A phenylalanine projects from a loop of the target, 2-amino-4-hydroxy-6-hydroxymethyldihydropteridine diphosphokinase, into a largely nonpolar site flanked by a glutamate and an arginine. A 65-residue minibinder is varied against this site, with each variant built on and compared with the template, the best design so far. All structures and effects on binding are computed predictions, not measurements.

Target sequence: MMSDCAYIGIGSNLGDRIERCQTAIRAISEIAGVAVRRASSLYETAPVPPATGGWFVNGVVLVQAELTPGALLLELQRIERSMGRAAERAQGVDRSIDLDLLLMGSQVVEQPNLILPHPRLHQRRFVLTPLCELDPALRHPVFGVTMQQLLDRVDDSSRVRLLAPAAWCAWSGEDA

Starting binder sequence: MEDIEVAPYGPNLVGIIADERFYIVRREVLLRLFSEEELEERLRRKPIRGYRPVKVDGVWTLERA

Backbone model:
């Protein structure tokens, strides 16, 4: 019953951003074959043009998954649709939760709807910051360098700052 | 004039490591610069010399340095 550790990016930019992240990680924990192990702190980042809303909230969730990368991605997309589309229709507000599959073990996958490692993670400070919080020594399976090395070299001037430290959910924090 | 390392990412994508920076380039873009045989040789850890990464219209590629 060996399974892979997977790193899932969580992002929200409208409404009660922390509460939406809490709802999302709970939904992730309920996926059959998935066990949440840890979550990073939540960070706040400036919107990247053309986005014009408030600051984004981002974090990373570490899970153990007995699913293929494709199956896990489908589950994440299902959660996104359930949380985003229903809220948009009922309230007329552009609300979304973004769930990104970032890494899954050392797997390297390219399929029409799935690229692992996520093809932009090495370019995004708001992804690398929480990833480094969880495991700065984690290696990118294509580039062969650690998450810390990627963060140190990232060409992304976006401002990323701590928003909600370790206890925003049951799995965040050093001993969760 | 640093060496560029390439690594496979998938059937259509190639990872590029240059000057302590990290890029993903489409394989078809590299095949405009190298033969398929040359590219496969580089994917087996021979560096590419005489090129540097450049972003053209939002897409990473290589140009002769």
């Amino acid at each position: 019953m060996m399974s892979d550790c997977a790193y899932i990016g969580i992002g929200s930019n409208l409404g009660d951003r922390i509460e939406r992240c809490q709802t999302a990680i709970r939904a992730i924990s309920e996926i059959a074959g998935v066990a949440v192990r840890r979550a990073s702190s939540l960070y706040e980042t400036a919107p990247v043009p053309p986005a014009t809303g408030g600051w984004f909230v981002n974090g990373v969730v570490l899970v153990q998954a007995e699913l293929t990368p494709g199956a896990l991605l489908l589950e994440l997309q299902r959660i996104e649709r359930s949380m985003g589309r229903a809220a948009e229709r009922a309230q007329g507000v552009d609300r979304s939760i973004d769930l990104d599959l970032l890494l899954m073990g050392s797997q390297v996958v390219e399929q029409p709807n799935l690229i692992l490692p996520h093809p932009r993670l090495h370019q995004r400070r708001f992804v690398l910051t929480p990833l480094c919080e969880l495991d700065p020594a984690l290696r990118h399976p294509v580039f062969g360098v650690t998450m810390q090395q990627l963060l140190d070299r990232v060409d992304d001037s976006s401002r990323v700052r701590l928003l909600a430290p370790a206890a925003w959910c049951a799995w965040s924090g050093e001993d969760a | 004039m640093e060496d560029i390392e390439v690594a496979p990412y998938g059937p259509n994508l190639v990872g590029i490591i240059a000057d302590e920076r990290f890029y993903i380039v489409r394989r078809e873009v590299l095949l405009r610069l190298f033969s398929e045989e040359e590219l496969e040789e580089r994917l087996r850890r021979k560096p590419i010399r005489g090129y540097r990464p450049v972003k053209v219209d939002g897409v990473w590629t290589l140009e002769r340095a």

In the starting complex, binder Y9 rests against target I115, L116, P117 and V142 and hydrogen-bonds to the P117 backbone. Binder P11, N12 and L13 gather around target E110. Binder I17, F22 and I24 together cover target P119, H122, F143 (the loop phenylalanine), V145 and L150, while binder E20 and R21 form salt bridges with target R153 and D155, respectively.

The first variant combines P8->E and R26->E. Binder P8 only grazes target V142, and R26 has no lasting contact with the target. When the pair is modeled, the complex is destabilized, and the binder cannot be placed reliably. Lost contacts explain little here, although the added negative charge or a changed strand conformation may contribute.

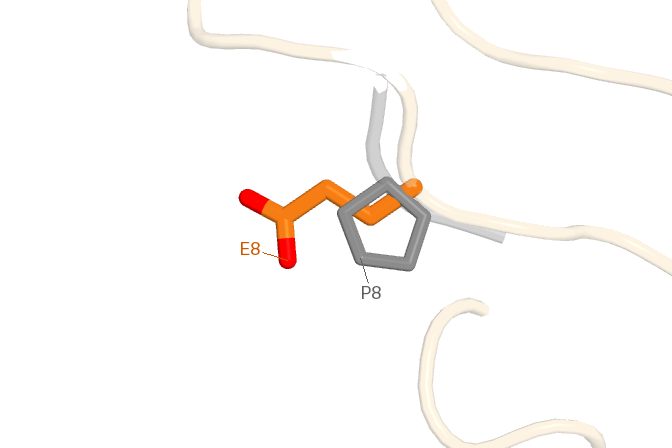
Binder P8->E, with the old side chain gray and the new one orange; target residues, blue in other close-ups, are too distant to draw. Only one of the repeated predictions is pictured each time, with dashes for its possible hydrogen bonds; the discussion ignores those that don't recur across predictions.

Y9->L and F22->I replace two aromatic residues, the tyrosine beside target P117 and the phenylalanine that touches target H122, F143, V145, L150 and R153. From what the model says, the pair likely diminishes binding greatly. No dependable arrangement emerges. The smaller aliphatic side chains may cover too little surface, but their effects cannot be separated.

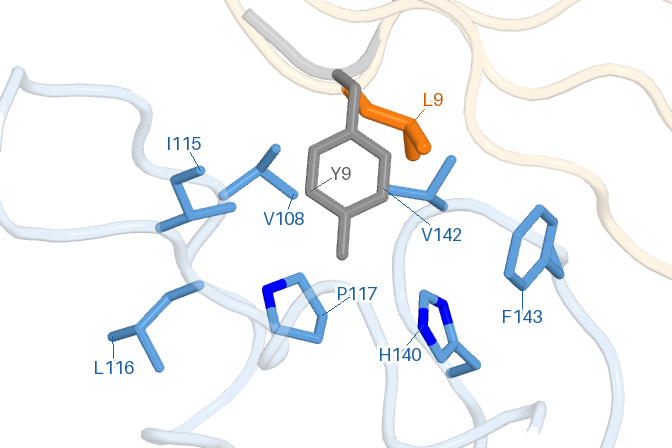
Y9->L, overlaid on the template's pose, near target I115, P117, V142 and F143.

I17->L and F22->P alter the isoleucine against target F143 and the same broadly contacting phenylalanine. With both in place, the target is predicted to be engaged far better than by the template. Binder L17 meets target V145, and P22 retains target H122, F143 and L150 without the backbone hydrogen bond to H122. Binder R21 loses its salt bridge to target D155 and lies near the like-charged R153. These contacts do not explain the gain; proline may favor a suitable backbone shape, though neither substitution is isolated. This variant becomes the template.

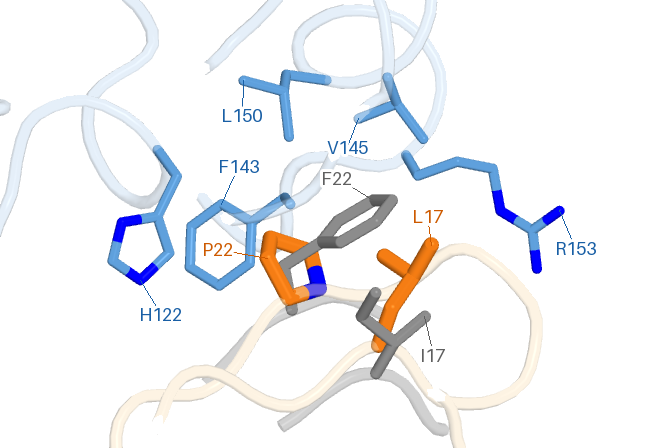
F22->P and I17->L beside target H122, F143, V145, L150 and R153.

I16->Y and L17->M change a residue that skims target F143 and its neighbor on target V145. When they are modeled, the complex is strongly destabilized. Binder Y16 remains marginal to the interface, and M17 trades target V145 for F143. Since new contacts also appear elsewhere, the cause is unclear, although the binder strand may accommodate the bulky tyrosine poorly.

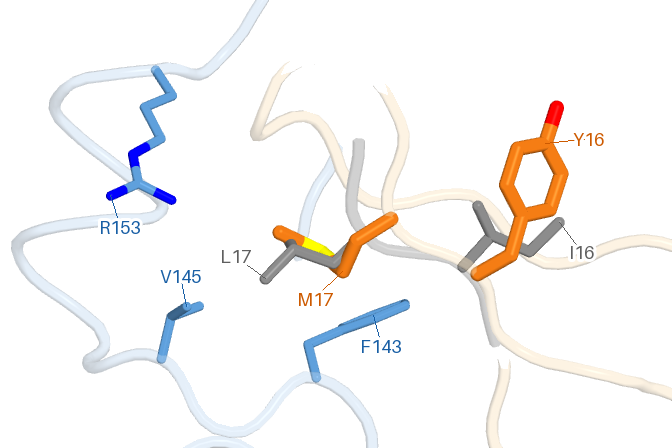
L17->M and I16->Y with target F143, V145 and R153.

Y9->K removes the ring now lying against target I115, P117, H140 and V142, and the accompanying R21->M replaces a residue hydrogen-bonded to the target R153 backbone. The prediction is that binding likely falls sharply, and no well-defined complex is obtained. A lysine charge would plausibly be costly on this mostly nonpolar patch, but the methionine may share responsibility.

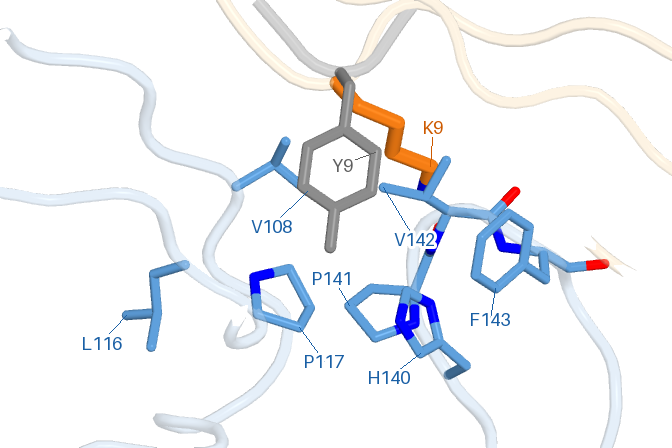
Y9->K, superimposed on the template's pose, near target P117, H140, V142 and F143.

P11->R and P22->L exchange two prolines, one against target E110 and the other against target H122, F143 and L150. With these in place, computed engagement is worse than with the template. Binder R11 and L22 make backbone hydrogen bonds to target E110 and H122, respectively, but binder L13 loses its bond to E110, and L22 does not reach target L150. Added backbone flexibility may outweigh the new bonds.

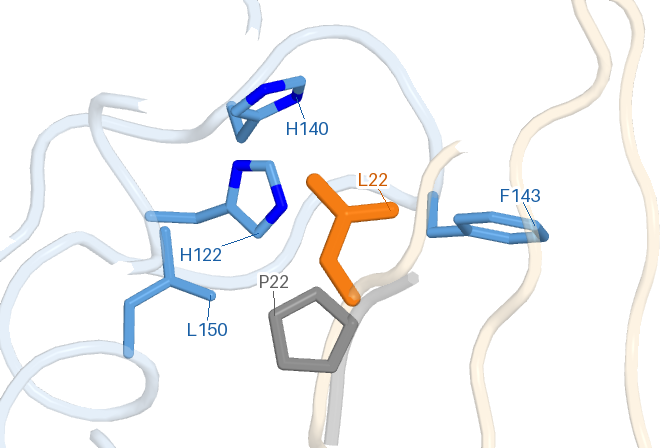
P22->L among target H122, H140, F143 and L150.

G10->K adds a long side chain where the binder has only glancing contact with target E110. When it is modeled, the complex is severely destabilized, leaving the binder's position uncertain. Glycine may permit a backbone conformation or a close approach that lysine cannot.

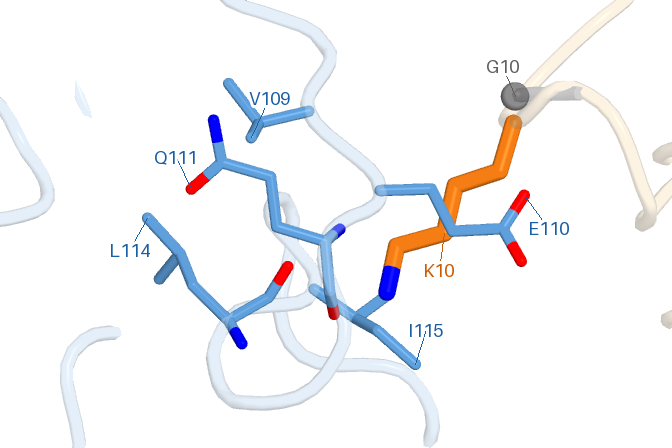
G10->K, overlaid on the template's pose, near target E110, Q111, L114 and I115.

R21->L and I24->V replace the arginine bonded to the target R153 backbone and the isoleucine seated on target P119 and H122. According to the model, the pair likely weakens binding. Binder L21 leans on target R153 without the hydrogen bond, and V24 only brushes target P119, H122 and F143. Any relief of charge repulsion apparently fails to offset these losses.

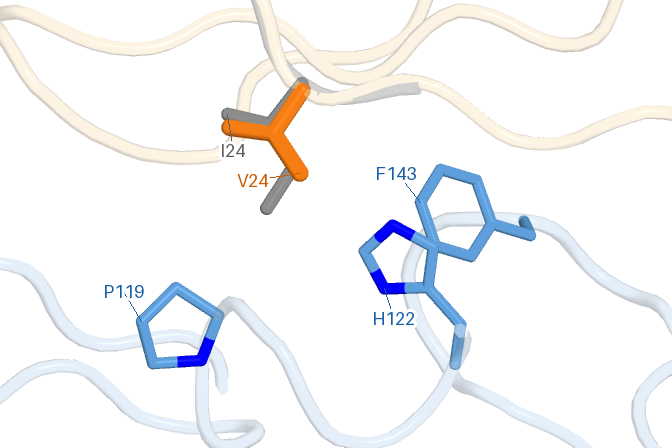
I24->V facing target P119, H122 and F143.

R21->P changes only the arginine beside target R153. With proline there, predicted engagement is far worse than with the template, and no bound geometry can be assigned with confidence. Proline lacks an amide hydrogen and restricts the backbone, so a second one directly before binder P22 may distort the strand.

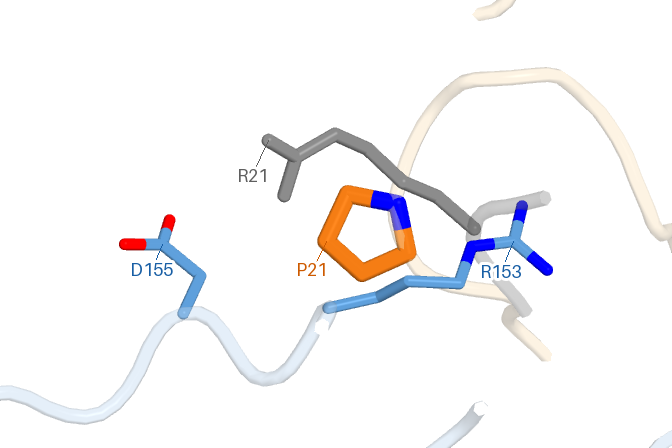
R21->P with target R153 and D155.

I24->T puts a smaller, polar residue in place of the isoleucine on target P119 and H122. When it is modeled, the complex is destabilized. Binder T24 makes only faint contact with these residues and target F143, and binder L17 leaves target V145. Together with the valine variant, this suggests that the position needs the nonpolar reach of isoleucine.

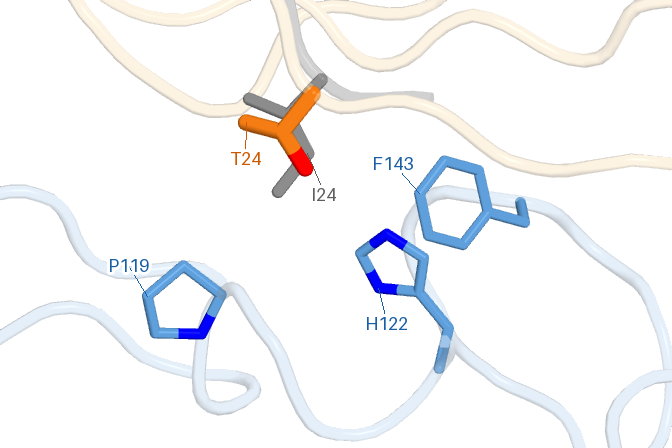
I24->T facing target P119, H122 and F143.

Y9->F removes the hydroxyl from the tyrosine that hydrogen-bonds to the target P117 backbone. From what the model says, this likely diminishes binding. The ring still lies against the target, at V108, I115, L116, P117 and V142, but the hydrogen bond and the H140 contact are gone. An aromatic ring alone therefore seems less suitable than one that can also donate a hydrogen bond.

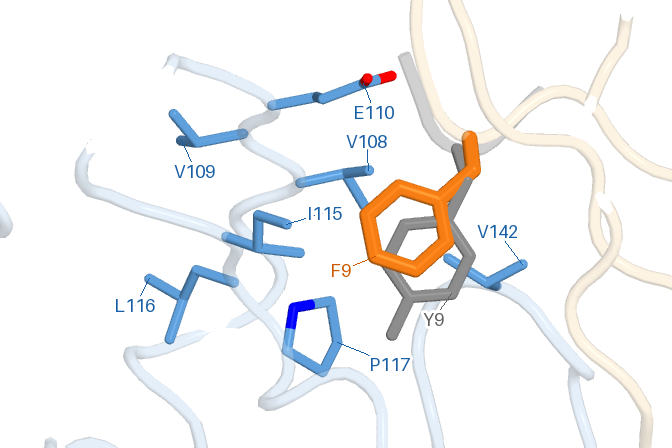
Y9->F among target V108, I115, L116, P117 and V142.

I16->V trims the residue that skims target F143, while R42->S replaces a helical arginine with no persistent target contact. With both in place, the target is predicted to be engaged better than by the template. Neither position gains a contact, so the interface does not explain the improvement or show which substitution supplies it. Both are carried forward in the new template.

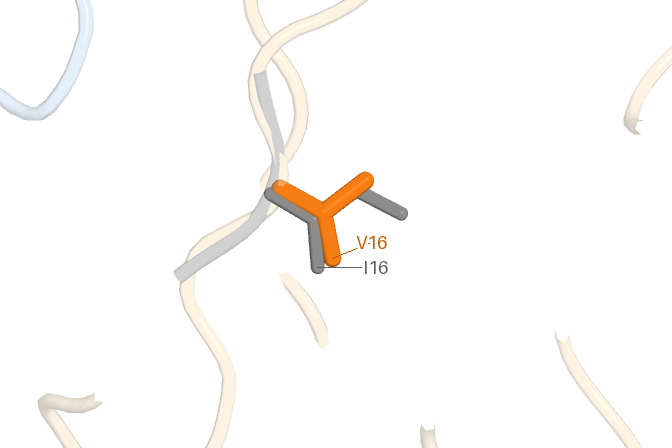
I16->V, with no target residue near enough to draw.

E20->M replaces the binder loop glutamate that forms a salt bridge with target R153. When it is modeled, the stability of the complex is essentially unaffected. Binder M20 lies along target V145, Q149 and R153, and this wider packing may compensate for the lost charge pair. The template keeps E20.

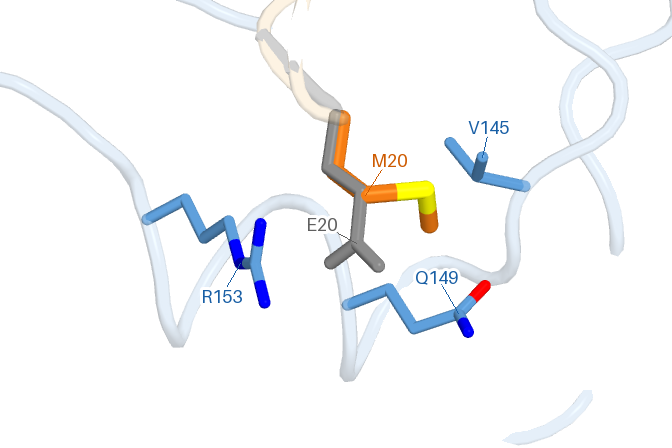
E20->M beside target V145, Q149 and R153.

Y9->L and P11->A remove the ring bonded to target P117 and the proline against target E110. The model indicates that binding is likely much weaker, and it gives no trustworthy placement. Leucine offers neither an aromatic face nor a side-chain donor, consistent with earlier changes at binder position 9, although alanine may also loosen the loop.

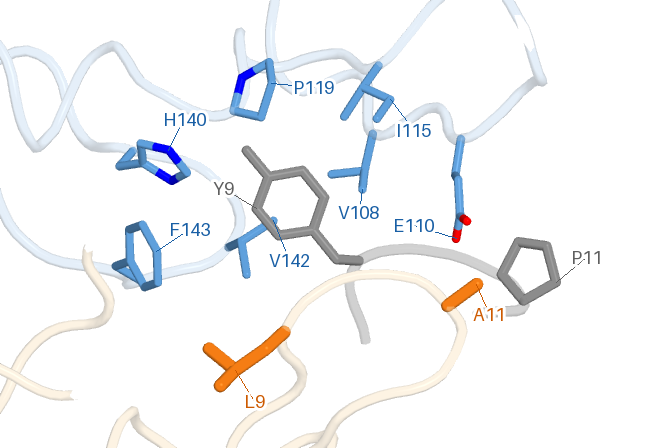
Y9->L and P11->A, laid over the template's pose, near target E110, I115, H140 and V142.

Y9->W enlarges the ring beside target P117, and P22->A replaces the proline on target H122, F143 and L150. With the pair in place, the target is expected to be engaged about as well as by the template. Binder W9 spreads onto target V108, L116 and F143 as well and hydrogen-bonds to the V109 and L116 backbones, whereas A22 loses target L150. A gain and a loss may cancel, or both changes may be neutral. Neither is retained.

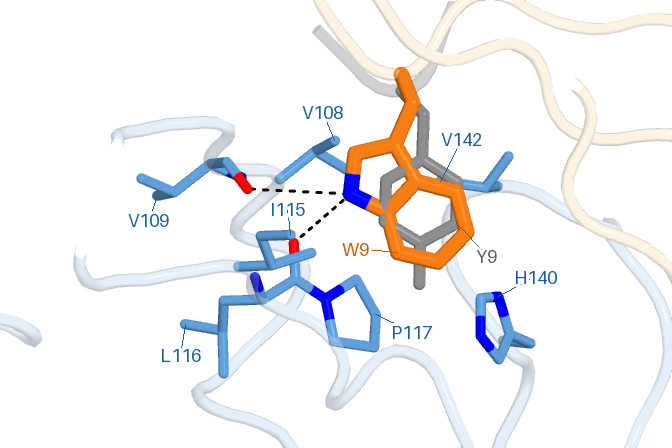
Y9->W among target V108, V109, I115, L116, P117, H140 and V142.

P47->R alters a binder loop residue that makes no regular contact with the target. When it is modeled, the complex is stabilized. Binder R47 also forms no stable contact, although binder Y9 now reaches target F143. The effect is presumably indirect, perhaps through loop conformation or overall charge. This variant becomes the template.

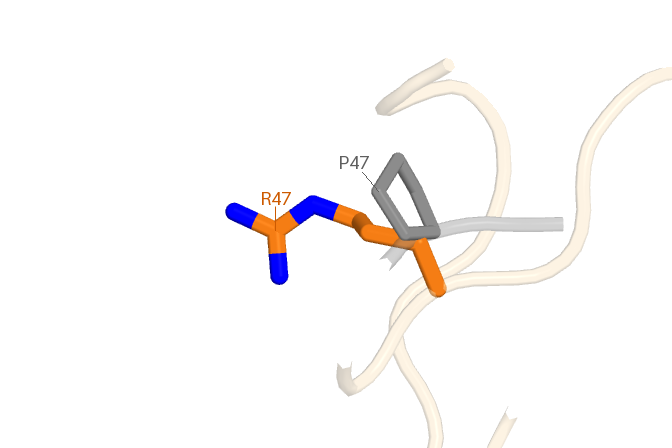
P47->R, with no target residue within drawing distance.

L17->P replaces the strand leucine resting on target V145. From what the model says, it likely diminishes binding greatly. Binder P17 has no sustained target contact and the binder shifts, losing both the backbone hydrogen bond from its L13 to target E110 and the salt bridge from its E20 to target R153. Proline probably disrupts the strand that runs between these two attachment points.

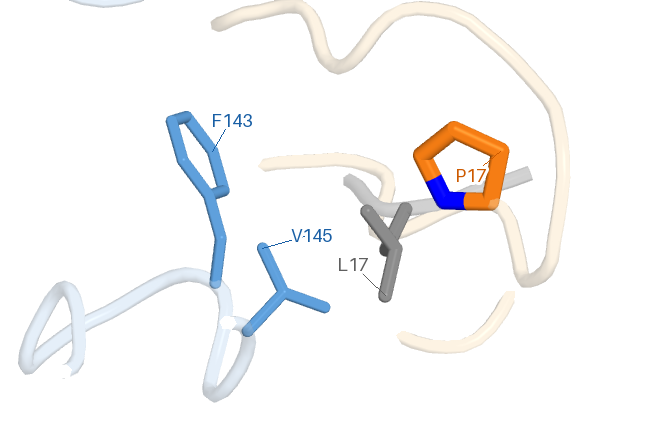
L17->P with target F143 and V145.

The best design overall is the template carrying I16->V, I17->L, F22->P, R42->S and P47->R. It is predicted to bind far better than the starting design, and its interface is modeled with confidence.

Final binder sequence: MEDIEVAPYGPNLVGVLADERPYIVRREVLLRLFSEEELEESLRRKRIRGYRPVKVDGVWTLERA

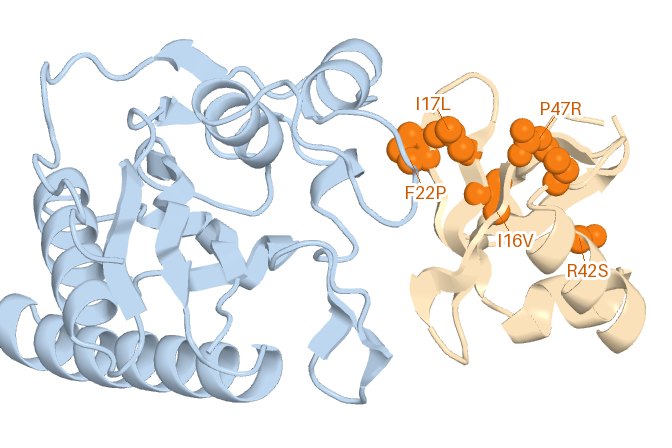
The whole final complex, with the target pale blue, the binder pale orange and side chains that differ from the start shown as orange spheres.

For this target, the predictions favor an aromatic hydrogen-bond donor at binder position 9, tyrosine or possibly tryptophan, against target I115, P117, H140, V142 and F143. They favor nonpolar cover of the neighboring surface, with binder L17 on target V145, a compact P22 on target H122, F143 and L150, and a full-length I24 on target P119 and H122. At one edge, binder N12 and L13 hold target E110 through hydrogen bonds. At the other, binder R21 bonds to the backbone of target R153, and position 20 meets that residue with either a glutamate salt bridge or methionine packing.

In the binder, the predictions disfavor phenylalanine at 9, lysine in place of G10, proline at 17 or 21, and threonine at 24. Leucine or lysine at 9, valine at 24, and tyrosine at 16 with methionine at 17 also fare poorly, though only paired substitutions support this. Positions with little or no target contact can still improve predicted binding, for reasons the contacts leave open.